An arginine on one helix of the target, a toxin from *Aquimarina mytili*, was the most distinctive feature of the site studied here. It carried a positive charge into a surface made largely of greasy residues and acids, and the binder, a nanobody, met it mainly with its third loop.

Target sequence: MVGSYKLTDNAREDIDDLFEDGKYKFGHIQAIDYLIGLDELLETLAQSPTIGRYRNEIKQGLLSYPYQAHIVFYRIRDNQVVILRILYGGMDLPRRMK

Starting binder sequence: QVQLQESGGGLVQAGGSLRLSCAASGRTSSPLNMGWFRQAPGKEREFVTAINYGGSRINYADSVKGRFTISRDNAKNTAYLQMNSLKPEDTAVYYCAGRRLGTSRSSDDYDYWGQGTQVTVSS

In silico complex, binder last:
Amino acid sequence: MVGSYKLTDNAREDIDDLFEDGKYKFGHIQAIDYLIGLDELLETLAQSPTIGRYRNEIKQGLLSYPYQAHIVFYRIRDNQVVILRILYGGMDLPRRMK
Amino acid sequence: QVQLQESGGGLVQAGGSLRLSCAASGRTSSPLNMGWFRQAPGKEREFVTAINYGGSRINYADSVKGRFTISRDNAKNTAYLQMNSLKPEDTAVYYCAGRRLGTSRSSDDYDYWGQGTQVTVSS
């Protein structure tokens, strides 16, 4: 029984980047709070994978879900959520997902 | 670099209790989700329990449910494993593990590992 999610290497790097950027811009406490909320959101996605928005215009089977200033991109594979990217919402998202 | 150090292992009679601690140290700048794994002689390392940083998600292996309790003190960067009603089959080296987000029953998904602490339960 899988009640968790998996992170790709790219998603792990995205999380590292957003934490370091948040720490630099807003300080350590706010960066930690951001990660705690993100962790809880990803667990929610693992339990309810279809609450995201289907983004087939970007890539077949892709889903997205907003988290504050970022957008979580994921897909469902073998009844498991795979987190692909976590990108800042001001980016050129279609290009970054290709 | 993050370092994990287990403590609290030892010899205890069946039915007894032990409390293990796992302290995270080093230049960690981010929260860690924490897990405990154990490995008995001649066996593969197996999942025992895990807790996320916020404490809202806790998982136990079926073999320890009701006997073991995981907790954490984030101010001290420490996770605890309270082991009650110990059995000889709980004898193993217990390893603390950490990862940045999420928890997992698979040891391959954890990035940081302690050196291990021996727990021996005599009959």
């Amino acid at each position: 029984m899988v009640g968790s999610y998996k992170l790709t290497d790219n998603a792990r790097e995205d999380i590292d980047d957003l934490f370091e950027d948040g720490k630099y811009k807003f300080g350590h406490i706010q960066a930690i709070d951001y990660l705690i909320g993100l962790d809880e959101l990803l667990e929610t996605l693992a339990q309810s994978p279809t609450i995201g928005r289907y983004r087939n215009e970007i890539k077949q089977g892709l889903l997205s879900y907003p988290y504050q200033a970022h957008i979580v991109f994921y897909r469902i594979r073998d009844n498991q959520v795979v987190i692909l990217r976590i990108l800042y919402g001001g980016m050129d998202l279609p290009r970054r997902m290709k | 670099q993050v370092q994990l150090q287990e403590s609290g292992g030892g010899l205890v009679q069946a039915g007894g209790s032990l409390r293990l601690s796992c302290a995270a140290s080093g230049r960690t700048s981010s929260p860690l989700n924490m897990g405990w794994f154990r490995q008995a002689p001649g066996k593969e390392r197996e999942f025992v329990t895990a807790i996320n940083y916020g404490g809202s998600r806790i998982n136990y292996a079926d073999s320890v449910k009701g006997r073991f309790t995981i907790s954490r003190d984030n101010a001290k960067n420490t996770a605890y494993l309270q082991m009650n009603s110990l059995k000889p089959e709980d004898t193993a080296v217990y390893y603390c593990a950490g990862r940045r987000l999420g928890t997992s029953r698979s040891s391959d998904d954890y990035d940081y590992w302690g050196q291990g602490t021996q727990v021996t339960v005599s009959s």

That arginine was Arg12 of the target. In the starting design the binder's Asp111, in CDR3, formed a salt bridge with it, while the binder's Arg100 paired with the target's Asp16 one helical turn along. The binder's Leu101 lay between the target's helices, against Ile15, Leu38 and Asp39, and its Tyr53, in CDR2, rested on the target's Ile32 and Ile36. Residues are numbered sequentially along each chain. All structures and all effects on binding described below were computed, not measured, and may be mistaken.

The first variant carried the mutation p.Leu101Ile in CDR3. Its predicted grip on the target was neither tighter nor looser than before, so leucine was kept. Leu101 had touched the target's Ile15, Leu38 and Asp39; isoleucine kept all three and added Leu42. Elsewhere, the binder's Arg57 gained a salt bridge with the target's Asp39, but the binder's Asn33 lost its hydrogen bond to that same residue, Gly102 lost a backbone hydrogen bond to Tyr5, and Asp109 lost its salt bridge with Lys6. The two side chains are equally greasy and of equal size, which probably explains why little changed overall.

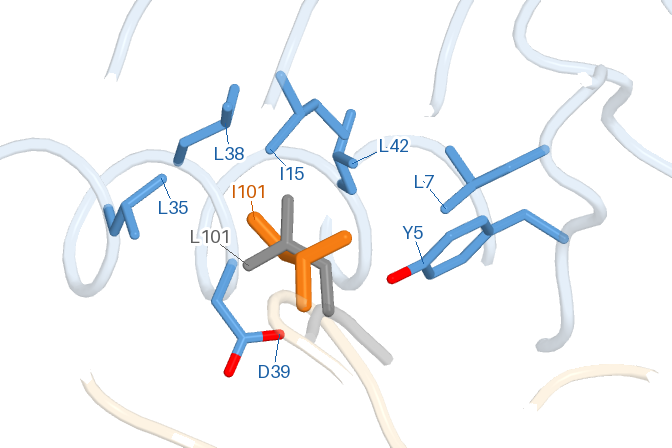
Close-up of p.Leu101Ile beside the target's Tyr5, Leu7, Ile15, Leu35, Leu38, Asp39 and Leu42, with the old side chain in gray, the new one in orange and the target in blue. Dashes in these pictures mark polar contacts in a single prediction; some don't hold up in repeat predictions, and the text doesn't count them.

The next variant carried p.Leu101Asn at the same position. With this mutation the binder was predicted to be poorer than the best design so far, and leucine again stayed. The leucine's contacts with the target's Ile15, Leu38 and Asp39 could not be compared with new ones, because the asparagine could not be placed reliably. A likely reason for the loss is polarity: an amide gains little from greasy neighbors such as Ile15 and Leu38, and must give up water to sit among them.

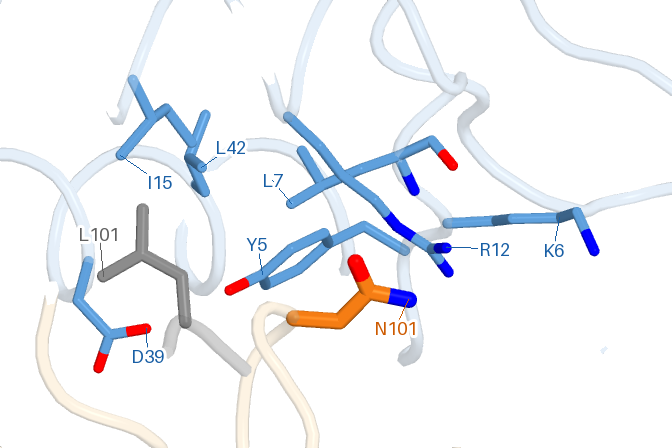
Close-up of p.Leu101Asn beside the target's Tyr5, Lys6, Leu7, Arg12, Ile15, Asp39 and Leu42.

Three mutations in CDR1 were then combined: p.Ser29Met, p.Pro31Val and p.Asn33Gly. Relative to the best design so far, the triple variant was predicted to bind better, and it became the new best. Ser29 had made only loose contact with the target's Phe19, Glu20, Lys23 and His28, whereas Met29 settled against Phe19. The other two positions lost contacts: Pro31 had leaned on the target's Ile32 and Leu35, and Asn33 had hydrogen-bonded to Asp39, but neither Val31 nor Gly33 held a steady contact. The binder's Asn52, in CDR2, took up a hydrogen bond to Asp39, while Leu101 no longer rested on Ile15. The long, greasy methionine against an aromatic ring may have helped, but the three mutations were not separated.

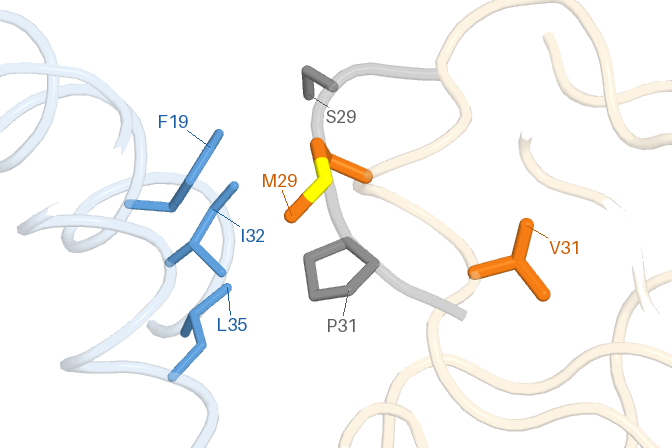
Close-up of p.Ser29Met and p.Pro31Val beside the target's Phe19, Ile32 and Leu35, with the old binder laid onto the new pose.

The following variant carried p.Asp111Trp in CDR3. It looked like a far worse binder than the best design so far, by prediction, and Asp111 was retained. The aspartate had formed a salt bridge with the target's Arg12; the tryptophan had no dependable position. Tryptophan carries no charge, so the most probable cause is that Arg12 was left without its acidic partner.

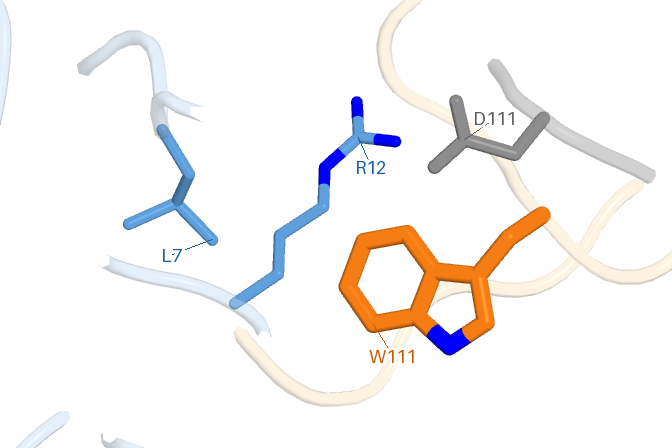
Close-up of p.Asp111Trp beside the target's Leu7 and Arg12.

Position 101 was revisited with p.Leu101Phe. According to the prediction, this mutation made the binder much worse at holding the target, and the leucine was kept. In the best design so far, Leu101 lay against the target's Asp39; the phenylalanine could not be modelled there with any confidence. Phenylalanine is as greasy as leucine but larger and flat, so size is the likelier problem, in keeping with the even result for isoleucine.

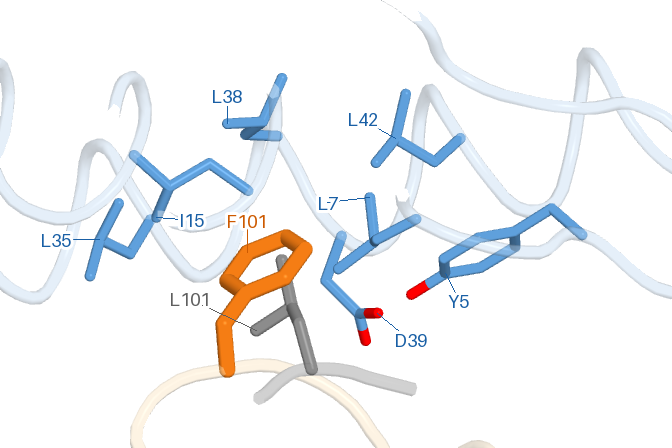
Close-up of p.Leu101Phe beside the target's Tyr5, Leu7, Ile15, Leu35, Leu38, Asp39 and Leu42.

The next variant carried p.Arg99Tyr, also in CDR3. What this mutation produced, where the target was concerned, was far weaker predicted binding, and Arg99 remained. The arginine's side chain had hydrogen-bonded to the backbone of the target's Tyr5, on a strand at the edge of the site. The tyrosine's position was too uncertain to say what replaced that bond. Its stiff ring and single hydroxyl are probably a poor substitute for a long, flexible side chain with several hydrogen-bonding groups.

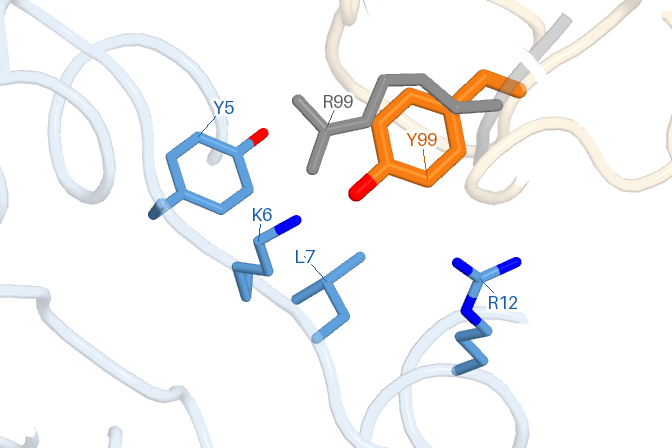
Close-up of p.Arg99Tyr beside the target's Tyr5, Lys6, Leu7 and Arg12.

Another variant at position 101 carried p.Leu101Tyr. Its predicted grip on the target was far looser than before, and leucine stayed in place. The contact between Leu101 and the target's Asp39 was again the one at stake, and the tyrosine, like the phenylalanine, found no trustworthy placement. Tyrosine shares the large ring of phenylalanine, so the same explanation, too much bulk for this spot, would cover both.

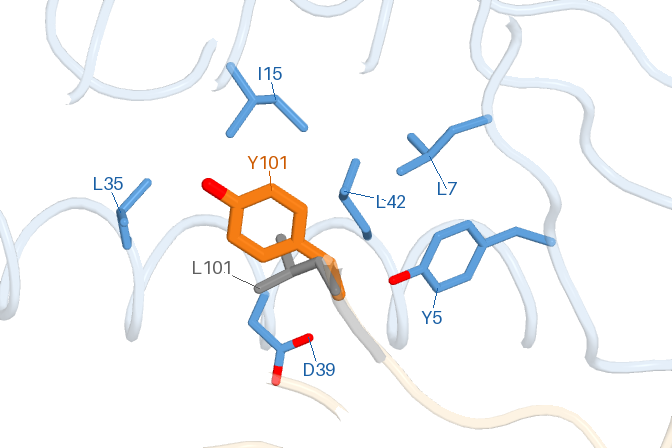
Close-up of p.Leu101Tyr beside the target's Tyr5, Leu7, Ile15, Leu35, Asp39 and Leu42.

In CDR2, the next variant carried p.Arg57Asn. With this mutation the binder was predicted to be better than the best design so far, and Asn57 was carried forward. Arg57 had lain against the target's Glu43 and formed a salt bridge with it; the shorter, neutral asparagine kept only a hydrogen bond to the same residue. Meanwhile the binder's Leu101 regained its contact with the target's Ile15. The contacts do not really explain why exchanging a salt bridge for a hydrogen bond should help.

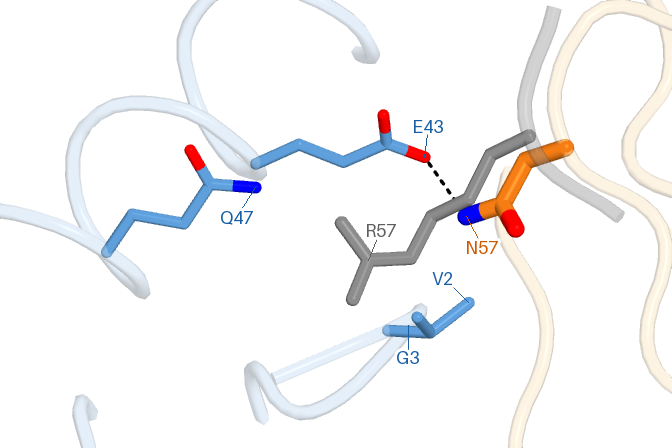
Close-up of p.Arg57Asn beside the target's Val2, Gly3, Glu43 and Gln47.

The mutation p.Ser30Gly, in CDR1, was tried next. Relative to the best design so far, it was expected to bind better, and Gly30 was adopted. Ser30 had only a loose contact with the target's Phe19; Gly30 sat loosely near Phe19, Ile32 and Leu35. The backbone of the binder's Leu101 also gained a hydrogen bond to the target's Tyr5. One possible reason is that glycine removed a polar hydroxyl from beside greasy residues, although contacts this light are thin evidence.

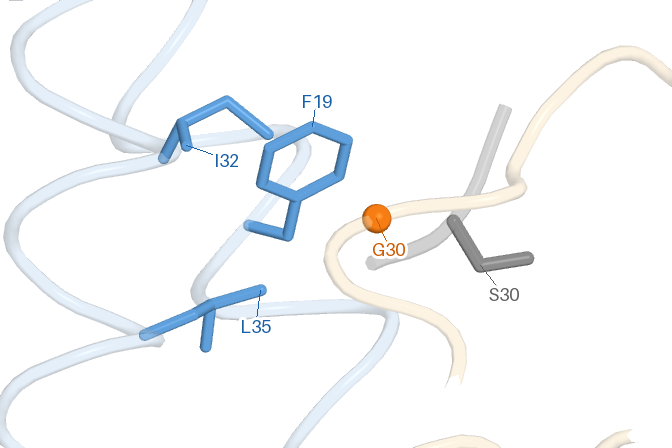
Close-up of p.Ser30Gly beside the target's Phe19, Ile32 and Leu35.

A triple variant followed, combining p.Gly30Tyr in CDR1 with p.Ser104Gln and p.Asp111Trp in CDR3. It looked like a far worse binder than the best design so far, by prediction, and none of the three was kept. Gly30 had been loosely near the target's Phe19, Ile32 and Leu35, Ser104 had no steady contact, and Asp111 both touched Arg12 and formed a salt bridge with it. None of the new side chains could be located with confidence. Losing the negative charge opposite Arg12 probably contributed, since p.Asp111Trp alone had also been predicted to do great harm; the effects of the other two mutations remain unknown.

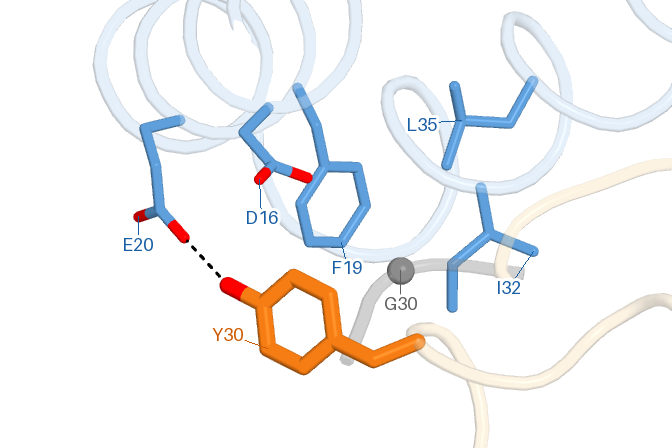
Close-up of p.Gly30Tyr beside the target's Asp16, Phe19, Glu20, Ile32 and Leu35.

The next variant carried p.Arg100Leu in CDR3. According to the prediction, it made the binder much worse at holding the target, and Arg100 was restored. The arginine had formed a salt bridge with the target's Asp16 and lain against both Asp16 and Arg12, despite the like charge of the latter. Leu100 instead touched the target's Leu7, Arg12 and Ile15, and the whole pose shifted. The binder's Val31 lost its contacts with the target's Ile32 and Leu35, and Tyr53 lost Ile32, while new contacts ran from the binder's Leu32 to Leu35 and from Asn57 to Glu43. Leucine cannot answer the charge of Asp16, and that is the likeliest source of the loss.

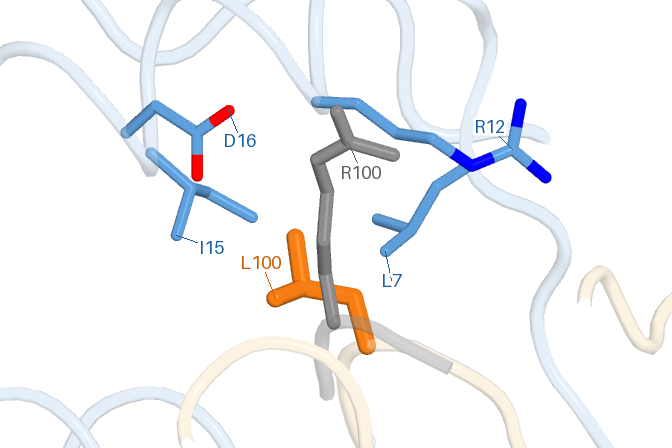
Close-up of p.Arg100Leu beside the target's Leu7, Arg12, Ile15 and Asp16.

In CDR2, p.Tyr53Arg was then examined. What this mutation produced, where the target was concerned, was far weaker predicted binding, and the tyrosine was kept. Tyr53 had rested on the target's Ile32 and Ile36; the arginine had no dependable position. A charged side chain is costly to bury against two isoleucines, whereas tyrosine offers a broad, mostly greasy face, which probably accounts for the difference.

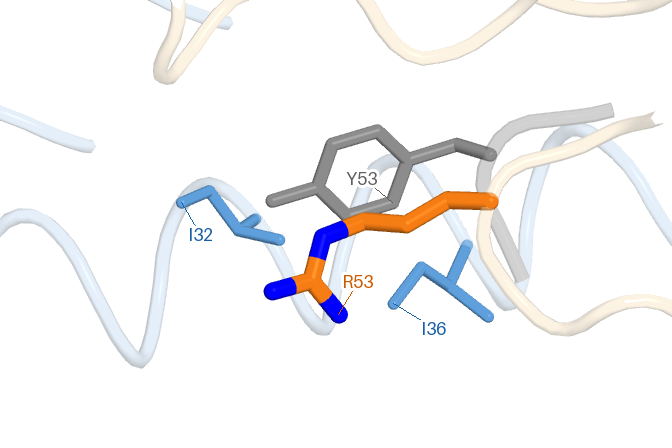
Close-up of p.Tyr53Arg beside the target's Ile32 and Ile36.

The following variant carried p.Asp109Glu in CDR3. Its predicted grip on the target was tighter than before, and Glu109 joined the best design so far. Asp109 had formed a salt bridge with the target's Lys6. Glu109 lay against Lys6 instead, formed a salt bridge with Arg12, and hydrogen-bonded through its side chain to the backbone of Leu7; its own backbone hydrogen-bonded to Arg12. The binder's Arg99 now came close to Arg12, a like charge. Glutamate keeps the negative charge on a slightly longer side chain, and that extra reach may be what brought more partners within range.

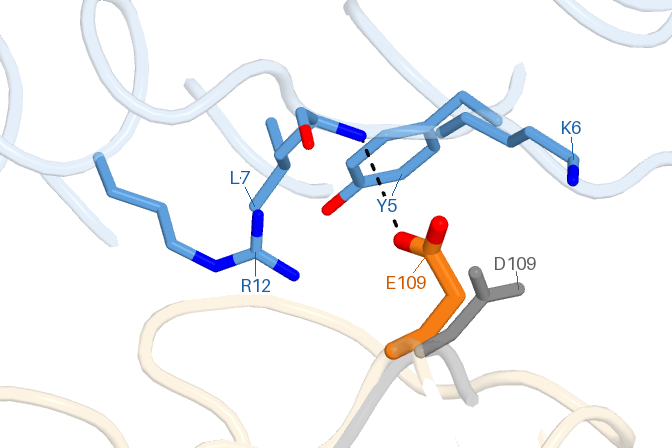
Close-up of p.Asp109Glu beside the target's Tyr5, Lys6, Leu7 and Arg12.

Two CDR3 mutations, p.Arg100Asn and p.Gly102Ile, were next made together. With this pair the binder was predicted to be far poorer than the best design so far, and both were dropped. Arg100 had held its salt bridge with the target's Asp16, and the backbone of Gly102 had hydrogen-bonded to Tyr5; neither new side chain could be placed reliably. Asparagine, like leucine before it, has no charge to offer Asp16, so part of the loss probably arose there, but the share due to isoleucine at position 102 cannot be told.

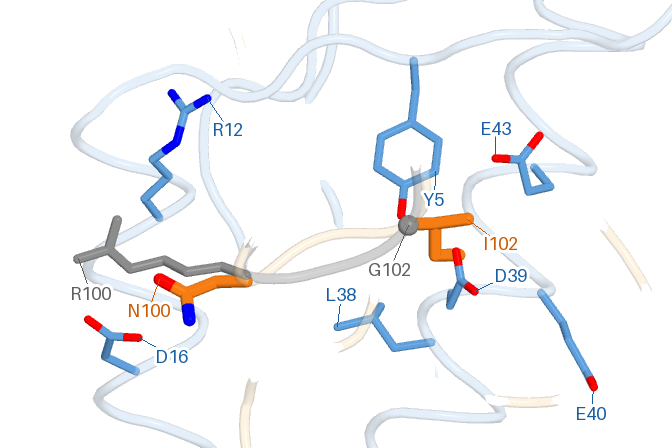
Close-up of p.Arg100Asn and p.Gly102Ile beside the target's Tyr5, Arg12, Asp16, Leu38, Asp39, Glu40 and Glu43, with the variant laid onto the earlier design's pose.

The mutation p.Thr28Val, in CDR1, came next. Relative to the best design so far, it was predicted to bind about the same, and Thr28 was left in place. The threonine had touched the target's Phe19 and Glu20 and hydrogen-bonded to Glu20; the valine, similar in size but unable to form that bond, lay against the target's His28. The even result suggests that the hydrogen bond contributed little.

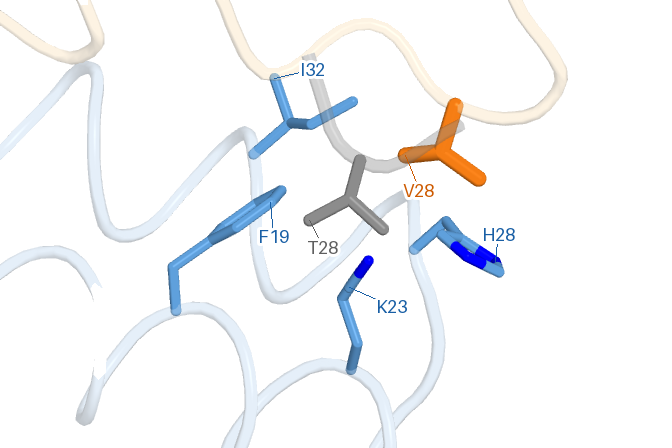
Close-up of p.Thr28Val beside the target's Phe19, Lys23, His28 and Ile32, with the old binder laid onto the new pose.

A double variant then paired p.Val31Ala in CDR1 with p.Asn57Arg in CDR2. It looked like a better binder than the best design so far, by prediction, and both mutations were carried forward. Val31 had touched the target's Ile32 and Leu35, and the smaller alanine kept only Leu35. Asn57 had hydrogen-bonded to Glu43; the returning arginine formed salt bridges with both Asp39 and Glu43, and the binder's Ser56 gained a hydrogen bond to Glu40. A positive charge facing two acids is a plausible source of the gain, although alanine's part was not isolated. Asparagine had earlier been favored over arginine here, but in that design the arginine had paired with Glu43 alone.

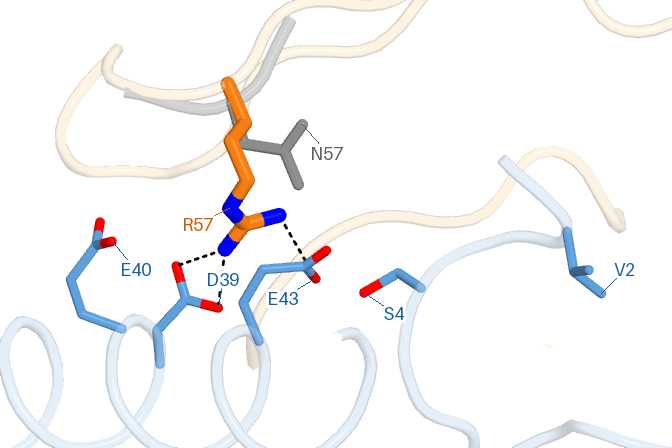
Close-up of p.Asn57Arg beside the target's Val2, Ser4, Asp39, Glu40 and Glu43.

The mutation p.Asn52Asp, in CDR2, was tried on that design. According to the prediction, it made the binder much worse at holding the target, and Asn52 was kept. The asparagine had hydrogen-bonded to the target's Asp39; the aspartate set a second negative charge close to it. The binder's Ser56 lost its hydrogen bond to Glu40, Gly102 lost its backbone bond to Tyr5, and Arg99 was no longer close to Arg12. Repulsion between the two acids is the likely cause.

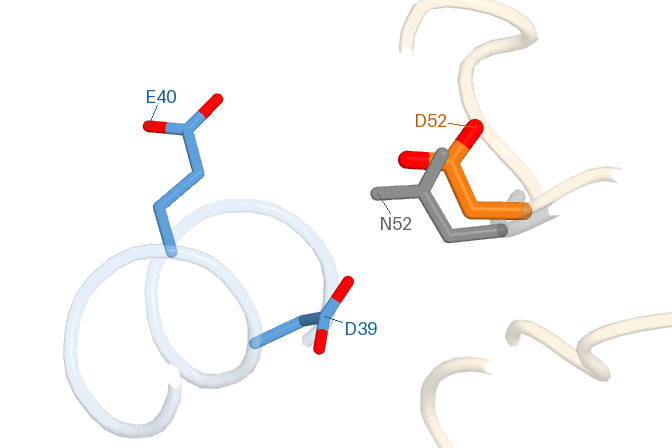
Close-up of p.Asn52Asp beside the target's Asp39 and Glu40.

The overall best was therefore the design with Ala31 and Arg57. It differed from the start by p.Ser29Met, p.Ser30Gly, p.Pro31Ala, p.Asn33Gly and p.Asp109Glu, and was predicted to bind far better, through an interface modelled with confidence.

Final binder sequence: QVQLQESGGGLVQAGGSLRLSCAASGRTMGALGMGWFRQAPGKEREFVTAINYGGSRINYADSVKGRFTISRDNAKNTAYLQMNSLKPEDTAVYYCAGRRLGTSRSSDEYDYWGQGTQVTVSS

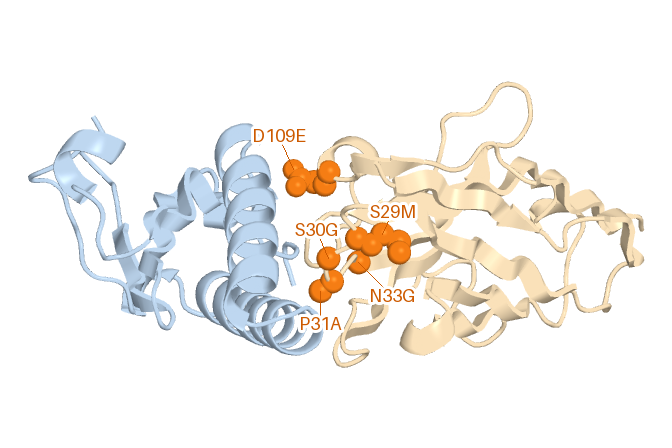
The whole final complex, with the target in pale blue, the binder in pale orange and the side chains that differ from the start as orange spheres.

Taken together, the predictions favored a binder that matched the target's charges and kept its greasy contacts compact. Arg12 called for acids, supplied by the binder's Asp111 and Glu109, and an uncharged tryptophan at 111 was best avoided. Asp16 called for the positive charge of Arg100, which neither leucine nor, in a pair, asparagine replaced. Arg99 was favored over tyrosine beside the backbone of Tyr5. Between the helices, position 101 suited a mid-sized greasy side chain, leucine or isoleucine, rather than a polar amide or a large ring. Tyr53 suited Ile32 and Ile36, where arginine did not.

Near the acids Asp39, Glu40 and Glu43, the predictions favored neutral or positive partners: Asn52 rather than aspartate, and at position 57 either asparagine or arginine, depending on the surrounding design. In CDR1, small residues at 30, 31 and 33 were compatible with the best result, as was methionine at 29, but only glycine at 30 was tested by itself. Position 28 appeared tolerant, with threonine and valine predicted to serve equally well.